Interviewer: The target is an SSI family serine proteinase inhibitor from Streptomycetaceae.

Target sequence: MNRKTAAALIASVVLAGLGTSSAAATGGGGETSLRLTITHPGADAAAPAASSTRSVVLSCDPPSGPHPKAAEACKDLDASEGKLERPTGTVCILIYAPVIAQAEGLWHGRPVSFKHTYGNDCELRAGTRSVFAF

Starting nanobody, numbered sequentially: QVQLQESGGGLVQAGGSLRLSCAASGSTSSISTMGWYRQAPGKQRELVAVIGKRGTFNADSVKGRFTISRDNAKNTVYLQMDSLRPEDTAVYYCNAQDKGKGAREYWGQGTQVTVSS

Folding the sequences together gives this model.
């Protein structure tokens, strides 16, 4: 049974063209476009205007966009099968400096809606690894 | 360059419907996803819906009431907004994500939606 023949050379190679990694470039099959938002609402009620928000878009296949650790973030999402939380087990000291992490959009064409409040940045990083590391 | 043009906003009574349109023009071949955001006065801009080639996302606040769709031949996305509520009052912005070099994000100028009781 010679199943390895032309069928394995899914036109993607066609004439053994230069694009030897064309199969890896089929990342266009599943869109990943997640808007990731970090909000620090401020811990001190006496200074409510101290809140801040920042947002980036994470794209994968290939990793790209303004996320400074896009490759690591895409890898972490793949390891968790699209879940934003994959705890490291790190123990954080209990400093109250709340941070809200939110992710909305598509991961490999599937809808993602995530929002969670962490007690501080250490807990955010421990819970989400590189995904919110921006 | 990509240009996004929104249309279809306006004033509507609570319980009513509107359909927003966003036409993309220019170098559109590398756009991967399009979507809608909204911003009410004094609030941060929030995602409403996204559409890709194979999937859609709707924010929880509009799920079941708003439907995003697209016409690939026209490079146009639509937001059908049903059962409108006063809290849906906002400026609605079209957004496009580009997979090309630089991974650019494009925004329309926005269209006002006002829902009166």
């Amino acid at each position: 049974m010679n199943r390895k023949t032309a069928a394995a050379l899914i036109a993607s190679v066609v004439l053994a063209g230069l694009g030897t990694s064309s199969a890896a470039a089929t990342g266009g099959g599943g869109e990943t476009s997640l808007r990731l938002t970090i909000t620090h609402p401020g811990a001190d009620a006496a200074a409510p205007a101290a809140s801040s928000t920042r947002s980036v878009v994470l794209s994968c296949d290939p990793p790209s966009g303004p996320h400074p650790k896009a490759a690591e973030a895409c890898k972490d999402l793949d390891a968790s099968e699209g879940k934003l939380e994959r705890p490291t087990g790190t123990v954080c000291i209990l400093i109250y400096a709340p941070v809200i992490a939110q992710a909305e959009g598509l991961w490999h064409g599937r809808p993602v809606s995530f929002k969670h409040t962490y007690g501080n940045d250490c807990e955010l990083r421990a819970g989400t690894r590189s995904v919110f590391a921006f | 360059q990509v240009q996004l043009q929104e249309s279809g906003g306006g004033l509507v009574q609570a319980g009513g419907s509107l359909r927003l349109s966003c036409a993309a023009s220019g170098s559109t071949s590398s756009i991967s996803t399009m979507g809608w955001y909204r911003q009410a006065p004094g609030k941060q801009r929030e995602l409403v819906a996204v559409i890709g080639k194979r999937g859609t996302f709707n924010a929880d606040s509009v799920k079941g009431r708003f439907t995003i769709s697209r016409d690939n031949a026209k490079n146009t996305v639509y937001l059908q907004m049903d059962s409108l509520r006063p809290e849906d009052t906002a400026v609605y912005y079209c957004n496009a994500q580009d997979k090309g070099k630089g991974a650019r994000e494009y925004w329309g100028q926005g269209t006002q939606v006002t829902v009166s009781s």

All structures and outcomes here are a model's predictions, not laboratory measurements.

The first round makes S32Y and F57L in the binder. Do they hurt predicted binding?

Designer: Yes, badly. F57, in CDR2, originally lies against the target's E104, G105, P111, V112 and S113, while S32, in CDR1, only grazes target E31. The variant has no reliable pose. Leucine may cover that patch less well than a flat ring, though the bulky tyrosine could also be responsible.

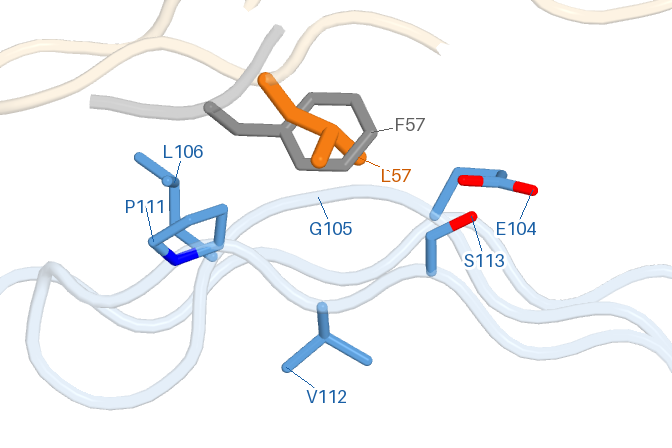
F57L near target E104, G105, L106 and P111 to S113, with old side chains gray, new ones orange and target residues blue. Each close-up shows one of several predicted models, with close polar atoms joined by dashes; the discussion ignores those that don't recur across predictions.

Interviewer: Back on the starting design, any binding penalty from I51E and R54Y?

Designer: Yes, a large predicted penalty. In CDR2, R54 rests on the target's loop residues G29 and G30 and makes a backbone hydrogen bond with its E31, while I51 brushes target L106. The model cannot confidently place the variant. Putting a charge at a hydrophobic position may unsettle CDR2, but the two effects are inseparable.

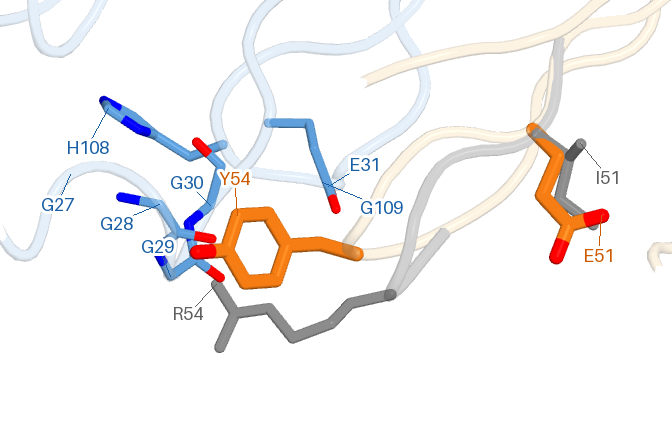
R54Y and I51E laid onto the earlier pose, near target G27 to E31, H108 and G109.

Interviewer: Do G55A and F57W make the nanobody a weaker binder?

Designer: Yes, much weaker in the prediction. A55, in CDR2, presses on target G109, which the glycine only skimmed. W57 keeps contact with target E104, G105 and P111 and hydrogen-bonds to S113 and the V112 backbone. But the pose shifts, and binder R54 loses its backbone bond with target E31. The added bulk may buy local contacts at the expense of the overall fit.

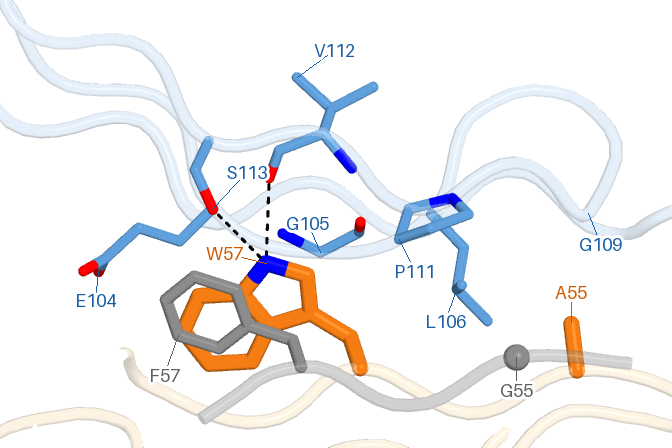
F57W and G55A near target E104 to L106, G109 and P111 to S113.

Interviewer: In the model, do R54N and F57V tighten or loosen the complex?

Designer: They loosen it greatly, and no dependable pose remains. Both shorten CDR2 side chains that lean on the target, R54 on its glycine loop and F57 around its P111. Asparagine and valine probably offer too little surface to replace them.

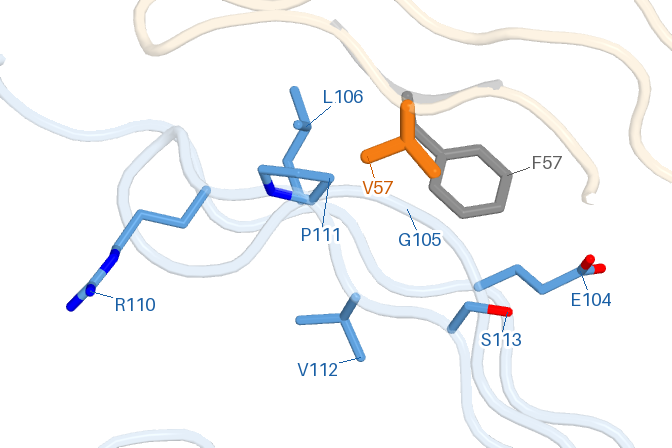
F57V laid onto the earlier pose, near target E104 to L106 and R110 to S113.

Interviewer: Do T33R and R54Y hurt binding?

Designer: Yes, severely, according to the model. The binder's T33, in CDR1, sits against the target's E31 and S33. Arginine might look a good partner for that glutamate, but the variant finds no convincing pose. It may be too long for the site, although R54Y also features in an earlier setback.

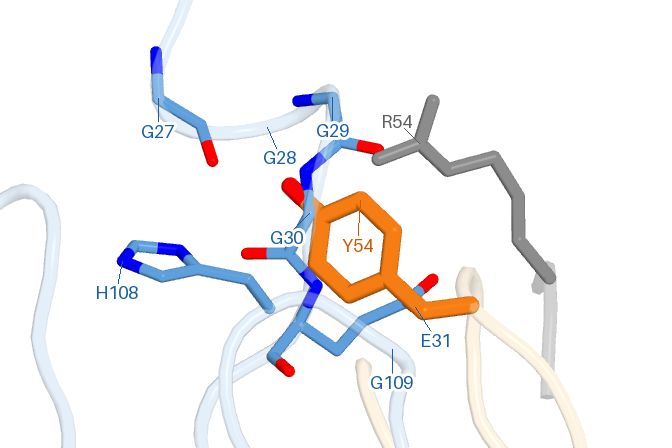
R54Y laid onto the earlier pose, near target G27 to E31, H108 and G109.

Interviewer: Any penalty from S32T and G52K?

Designer: Yes, a heavy predicted one, with the binder's placement left uncertain. S32 lightly touches target E31, and G52, in CDR2, lies close to target E31 and L106. Threonine adds just a methyl group, so I suspect the lysine, which needs far more room than glycine.

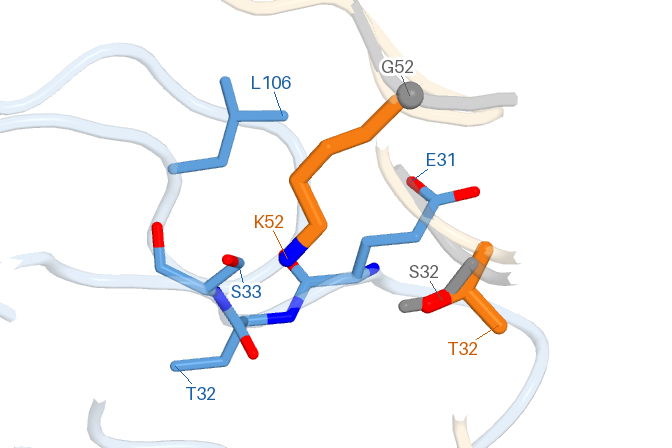
G52K and S32T laid onto the earlier pose, near target E31, T32, S33 and L106.

Interviewer: Do G52N and T56V make it a weaker binder?

Designer: Yes, far weaker as modelled, again without a trustworthy pose. T56, in CDR2, only skims target L106 and P111, and valine keeps its shape while removing its hydroxyl. Even a modest side chain at 52 may crowd the site or restrict a backbone that needs glycine's freedom.

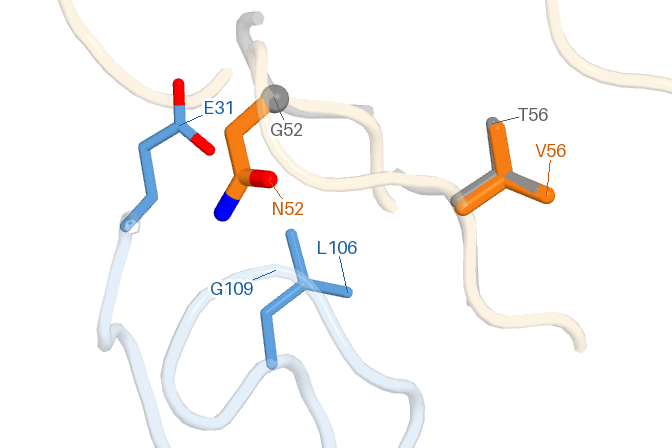
G52N and T56V laid onto the earlier pose, near target E31, L106 and G109.

Interviewer: Do T33V and R104T tighten or loosen the modelled complex?

Designer: They tighten it, and both carry forward in the best design so far. V33 keeps threonine's contacts with target E31 and S33, and the binder's Q97, in CDR3, gains a hydrogen bond to that serine. Position 104, also in CDR3, has no lasting target contact before or after. Valine preserves the branched shape and may suit a partly enclosed site, but an indirect effect of R104T is also possible.

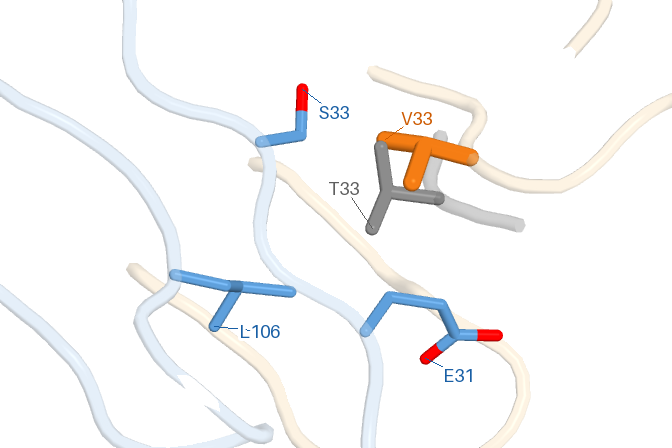
T33V near target E31, S33 and L106.

Interviewer: On that new background, do V50G and I51V hurt binding?

Designer: Yes, predicted binding falls sharply. V50, in CDR2, makes a hydrophobic contact with target L106, which I51 only brushes. The variant has no well-defined pose. Removing the valine side chain plausibly leaves a gap beside that leucine, and trimming I51 may add to the cost.

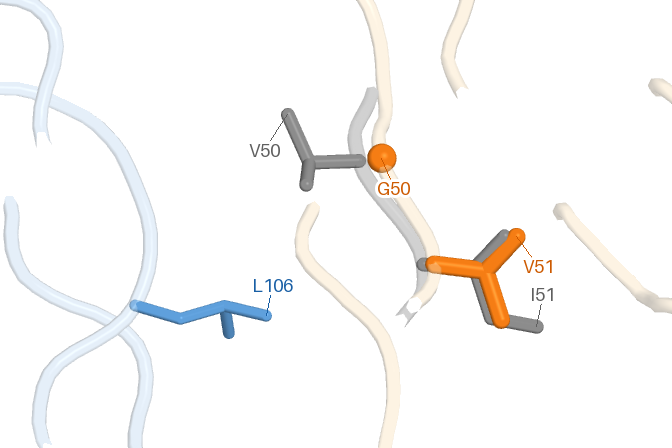
V50G and I51V laid onto the earlier pose, near target L106.

Interviewer: Any penalty from G52V and T56W?

Designer: Yes, a large one in the model, which cannot settle on a pose. G52 sits near target E31 and L106, and T56 grazes target L106, G109 and P111. Both substitutions add bulk, and light contact evidently need not mean spare room.

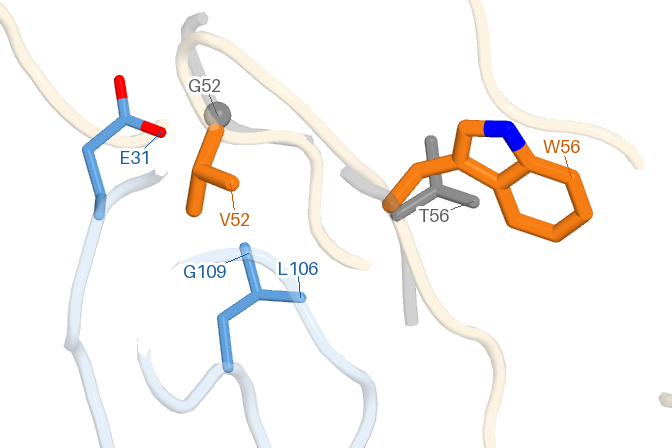
G52V and T56W laid onto the earlier pose, near target E31, L106 and G109.

Interviewer: Do S32P and T56Y make it a weaker binder?

Designer: Yes, it is predicted to be weaker, though less drastically. P32 still just touches target E31, and Y56 just touches target L106, G109 and P111, as their predecessors do. The contacts don't explain the decline.

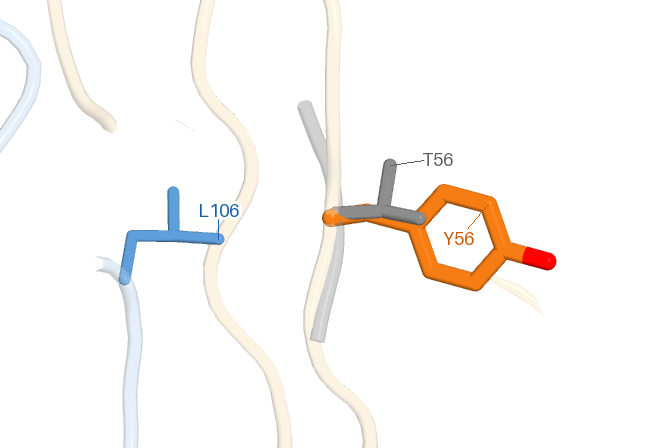
T56Y near target L106.

Interviewer: Do G55N and F57L tighten or loosen the modelled complex?

Designer: They loosen it considerably. N55 goes beyond glycine's light touch, hydrogen-bonding to the target's G109 backbone and resting on its P111. L57 keeps target P111, V112 and S113 but loses E104 and G105.

The pose also shifts. The binder's framework Y37 gives up its hydrogen bond and packing with target R35 for a bond to target E104, and binder V33 leaves target E31. Binder E105 and W107 pick up contacts with target V57 and R35 respectively, but these apparently cannot compensate.

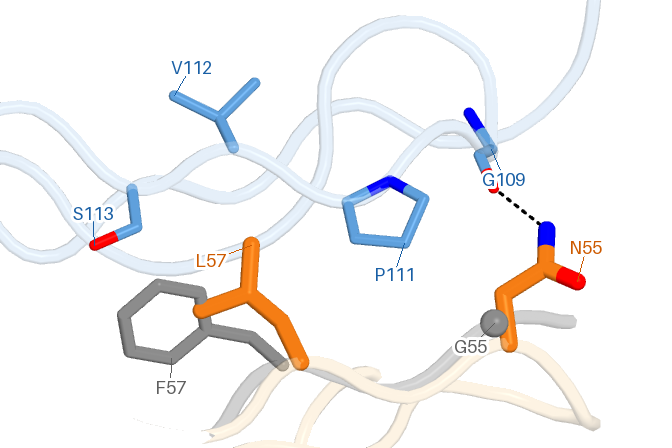
F57L and G55N, with the old binder laid onto the new pose, near target G109 and P111 to S113.

Interviewer: Do F57A and E105Q hurt binding?

Designer: Yes, greatly, in the prediction, and the pose becomes unreliable. Alanine removes the ring that covers the patch around target P111. Glutamine removes the charge that lets the binder's E105, in CDR3, form a salt bridge with target R35. Either loss could matter.

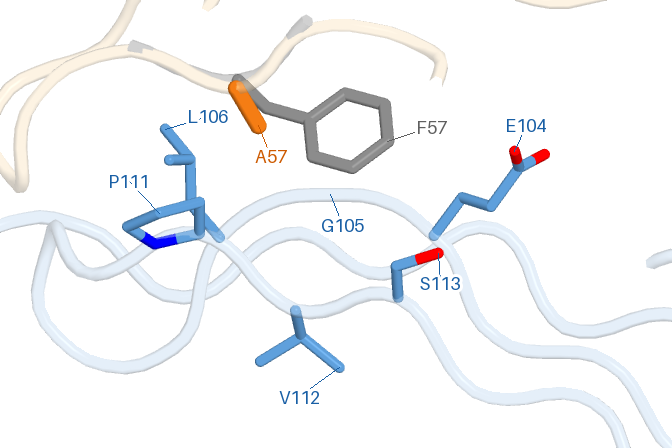
F57A laid onto the earlier pose, near target E104 to L106 and P111 to S113.

Interviewer: Any penalty from R54E and E105L?

Designer: Yes, a steep predicted penalty, with no credible pose. Leucine cannot keep the salt bridge to target R35. Replacing R54 with glutamate shortens the side chain lying on the target's glycine loop and brings a negative charge near its E31, which may repel it.

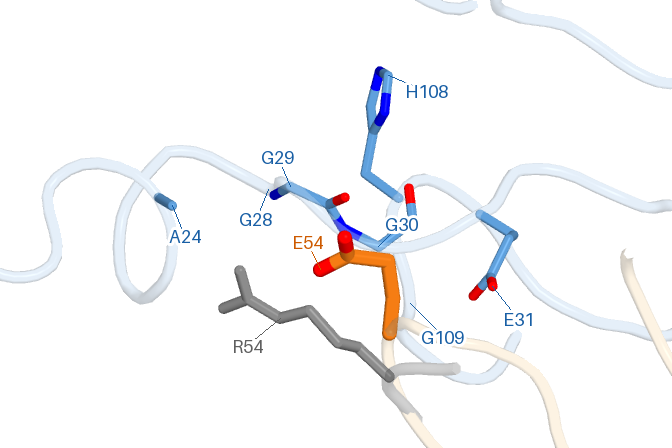
R54E laid onto the earlier pose, near target A24, G28 to E31, H108 and G109.

Interviewer: Do V33S and F57L make it a weaker binder?

Designer: Yes, much weaker as computed, and its position is uncertain. Serine gives up the branched shape that fits against target E31 and S33, while leucine again replaces the ring beside target P111. F57L has now fared poorly with three different partners, which casts suspicion on it without isolating it.

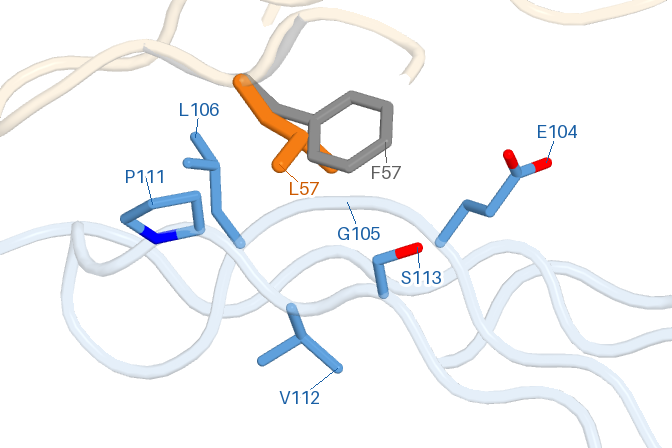
F57L laid onto the earlier pose, near target E104 to L106 and P111 to S113.

Interviewer: Do N58Y and A103G tighten or loosen the modelled complex?

Designer: They tighten it, and both join the best design so far. In CDR3, A103 rests on target S64, whereas G103 only brushes S64 and G65. Its neighbor G102 gains a backbone-to-backbone hydrogen bond with target G65, and binder E105 now also contacts target V57. Glycine may let CDR3 settle against this target loop. Position 58, in CDR2, has no consistent target contact either way, but could contribute indirectly.

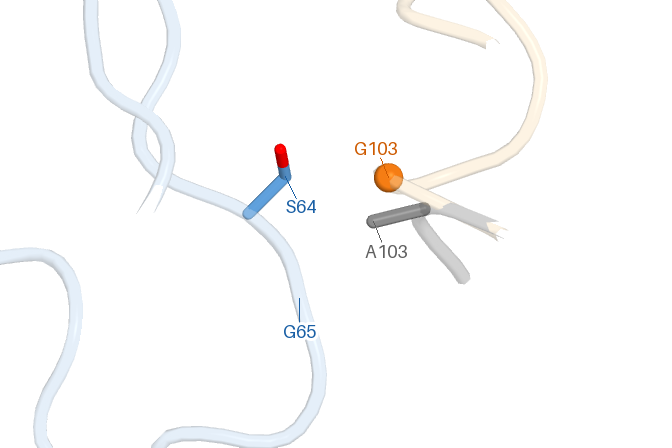
A103G near target S64 and G65.

Interviewer: With those in place, do G52H and F57W hurt binding?

Designer: Yes, the predicted loss is large, and no clear pose emerges. Histidine puts a ring where glycine lay close to target E31 and L106, and tryptophan enlarges the ring beside target P111. Crowding is a plausible cause at either position.

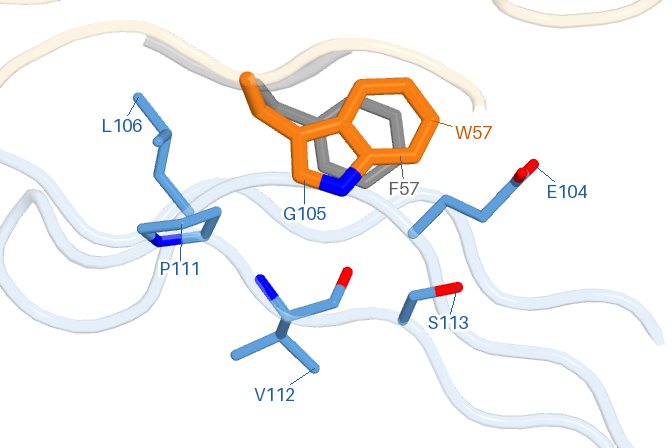
F57W laid onto the earlier pose, near target E104 to L106 and P111 to S113.

Interviewer: Which design comes out best overall?

Designer: The one carrying T33V, N58Y, A103G and R104T. It is predicted to bind far better than the start, with a confidently modelled interface.

Final sequence: QVQLQESGGGLVQAGGSLRLSCAASGSTSSISVMGWYRQAPGKQRELVAVIGKRGTFYADSVKGRFTISRDNAKNTVYLQMDSLRPEDTAVYYCNAQDKGKGGTEYWGQGTQVTVSS

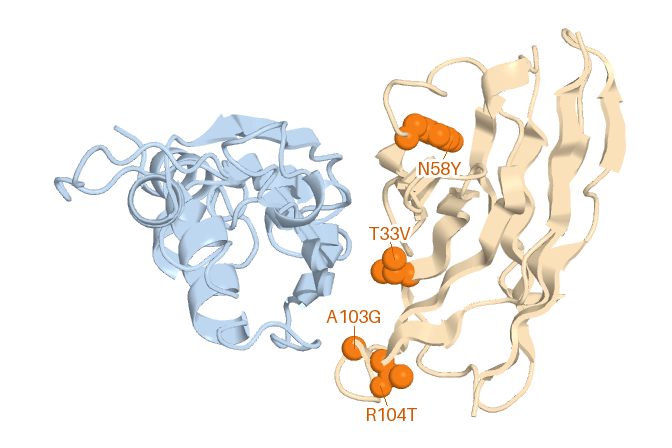
The whole final complex, with the target pale blue, the binder pale orange and side chains differing from the start as orange spheres.

Interviewer: What does this target want from a binder?

Designer: The predictions favor phenylalanine at binder position 57 over the target's P111 patch, hydrophobic V50 against target L106, and compact, branched V33 against target E31 and S33. Binder K53 and R54 lie along the target's G29 to E31 loop, and framework L47 rests on target E104.

On the polar side, they favor an acidic residue at binder 105 and tyrosine at 37, both engaging target R35, with Q97 bonding to target S33. Glycine at binder 103 accompanies hydrogen bonds from K99 and G102 to the backbone of target D61 and G65.

They disfavor replacing the binder's glycines at 52 and 55, resizing F57, replacing R54, stripping V50, neutralizing E105, or adding bulk at 32, 33 and 56. Because every substitution comes paired with another, these preferences remain inferences.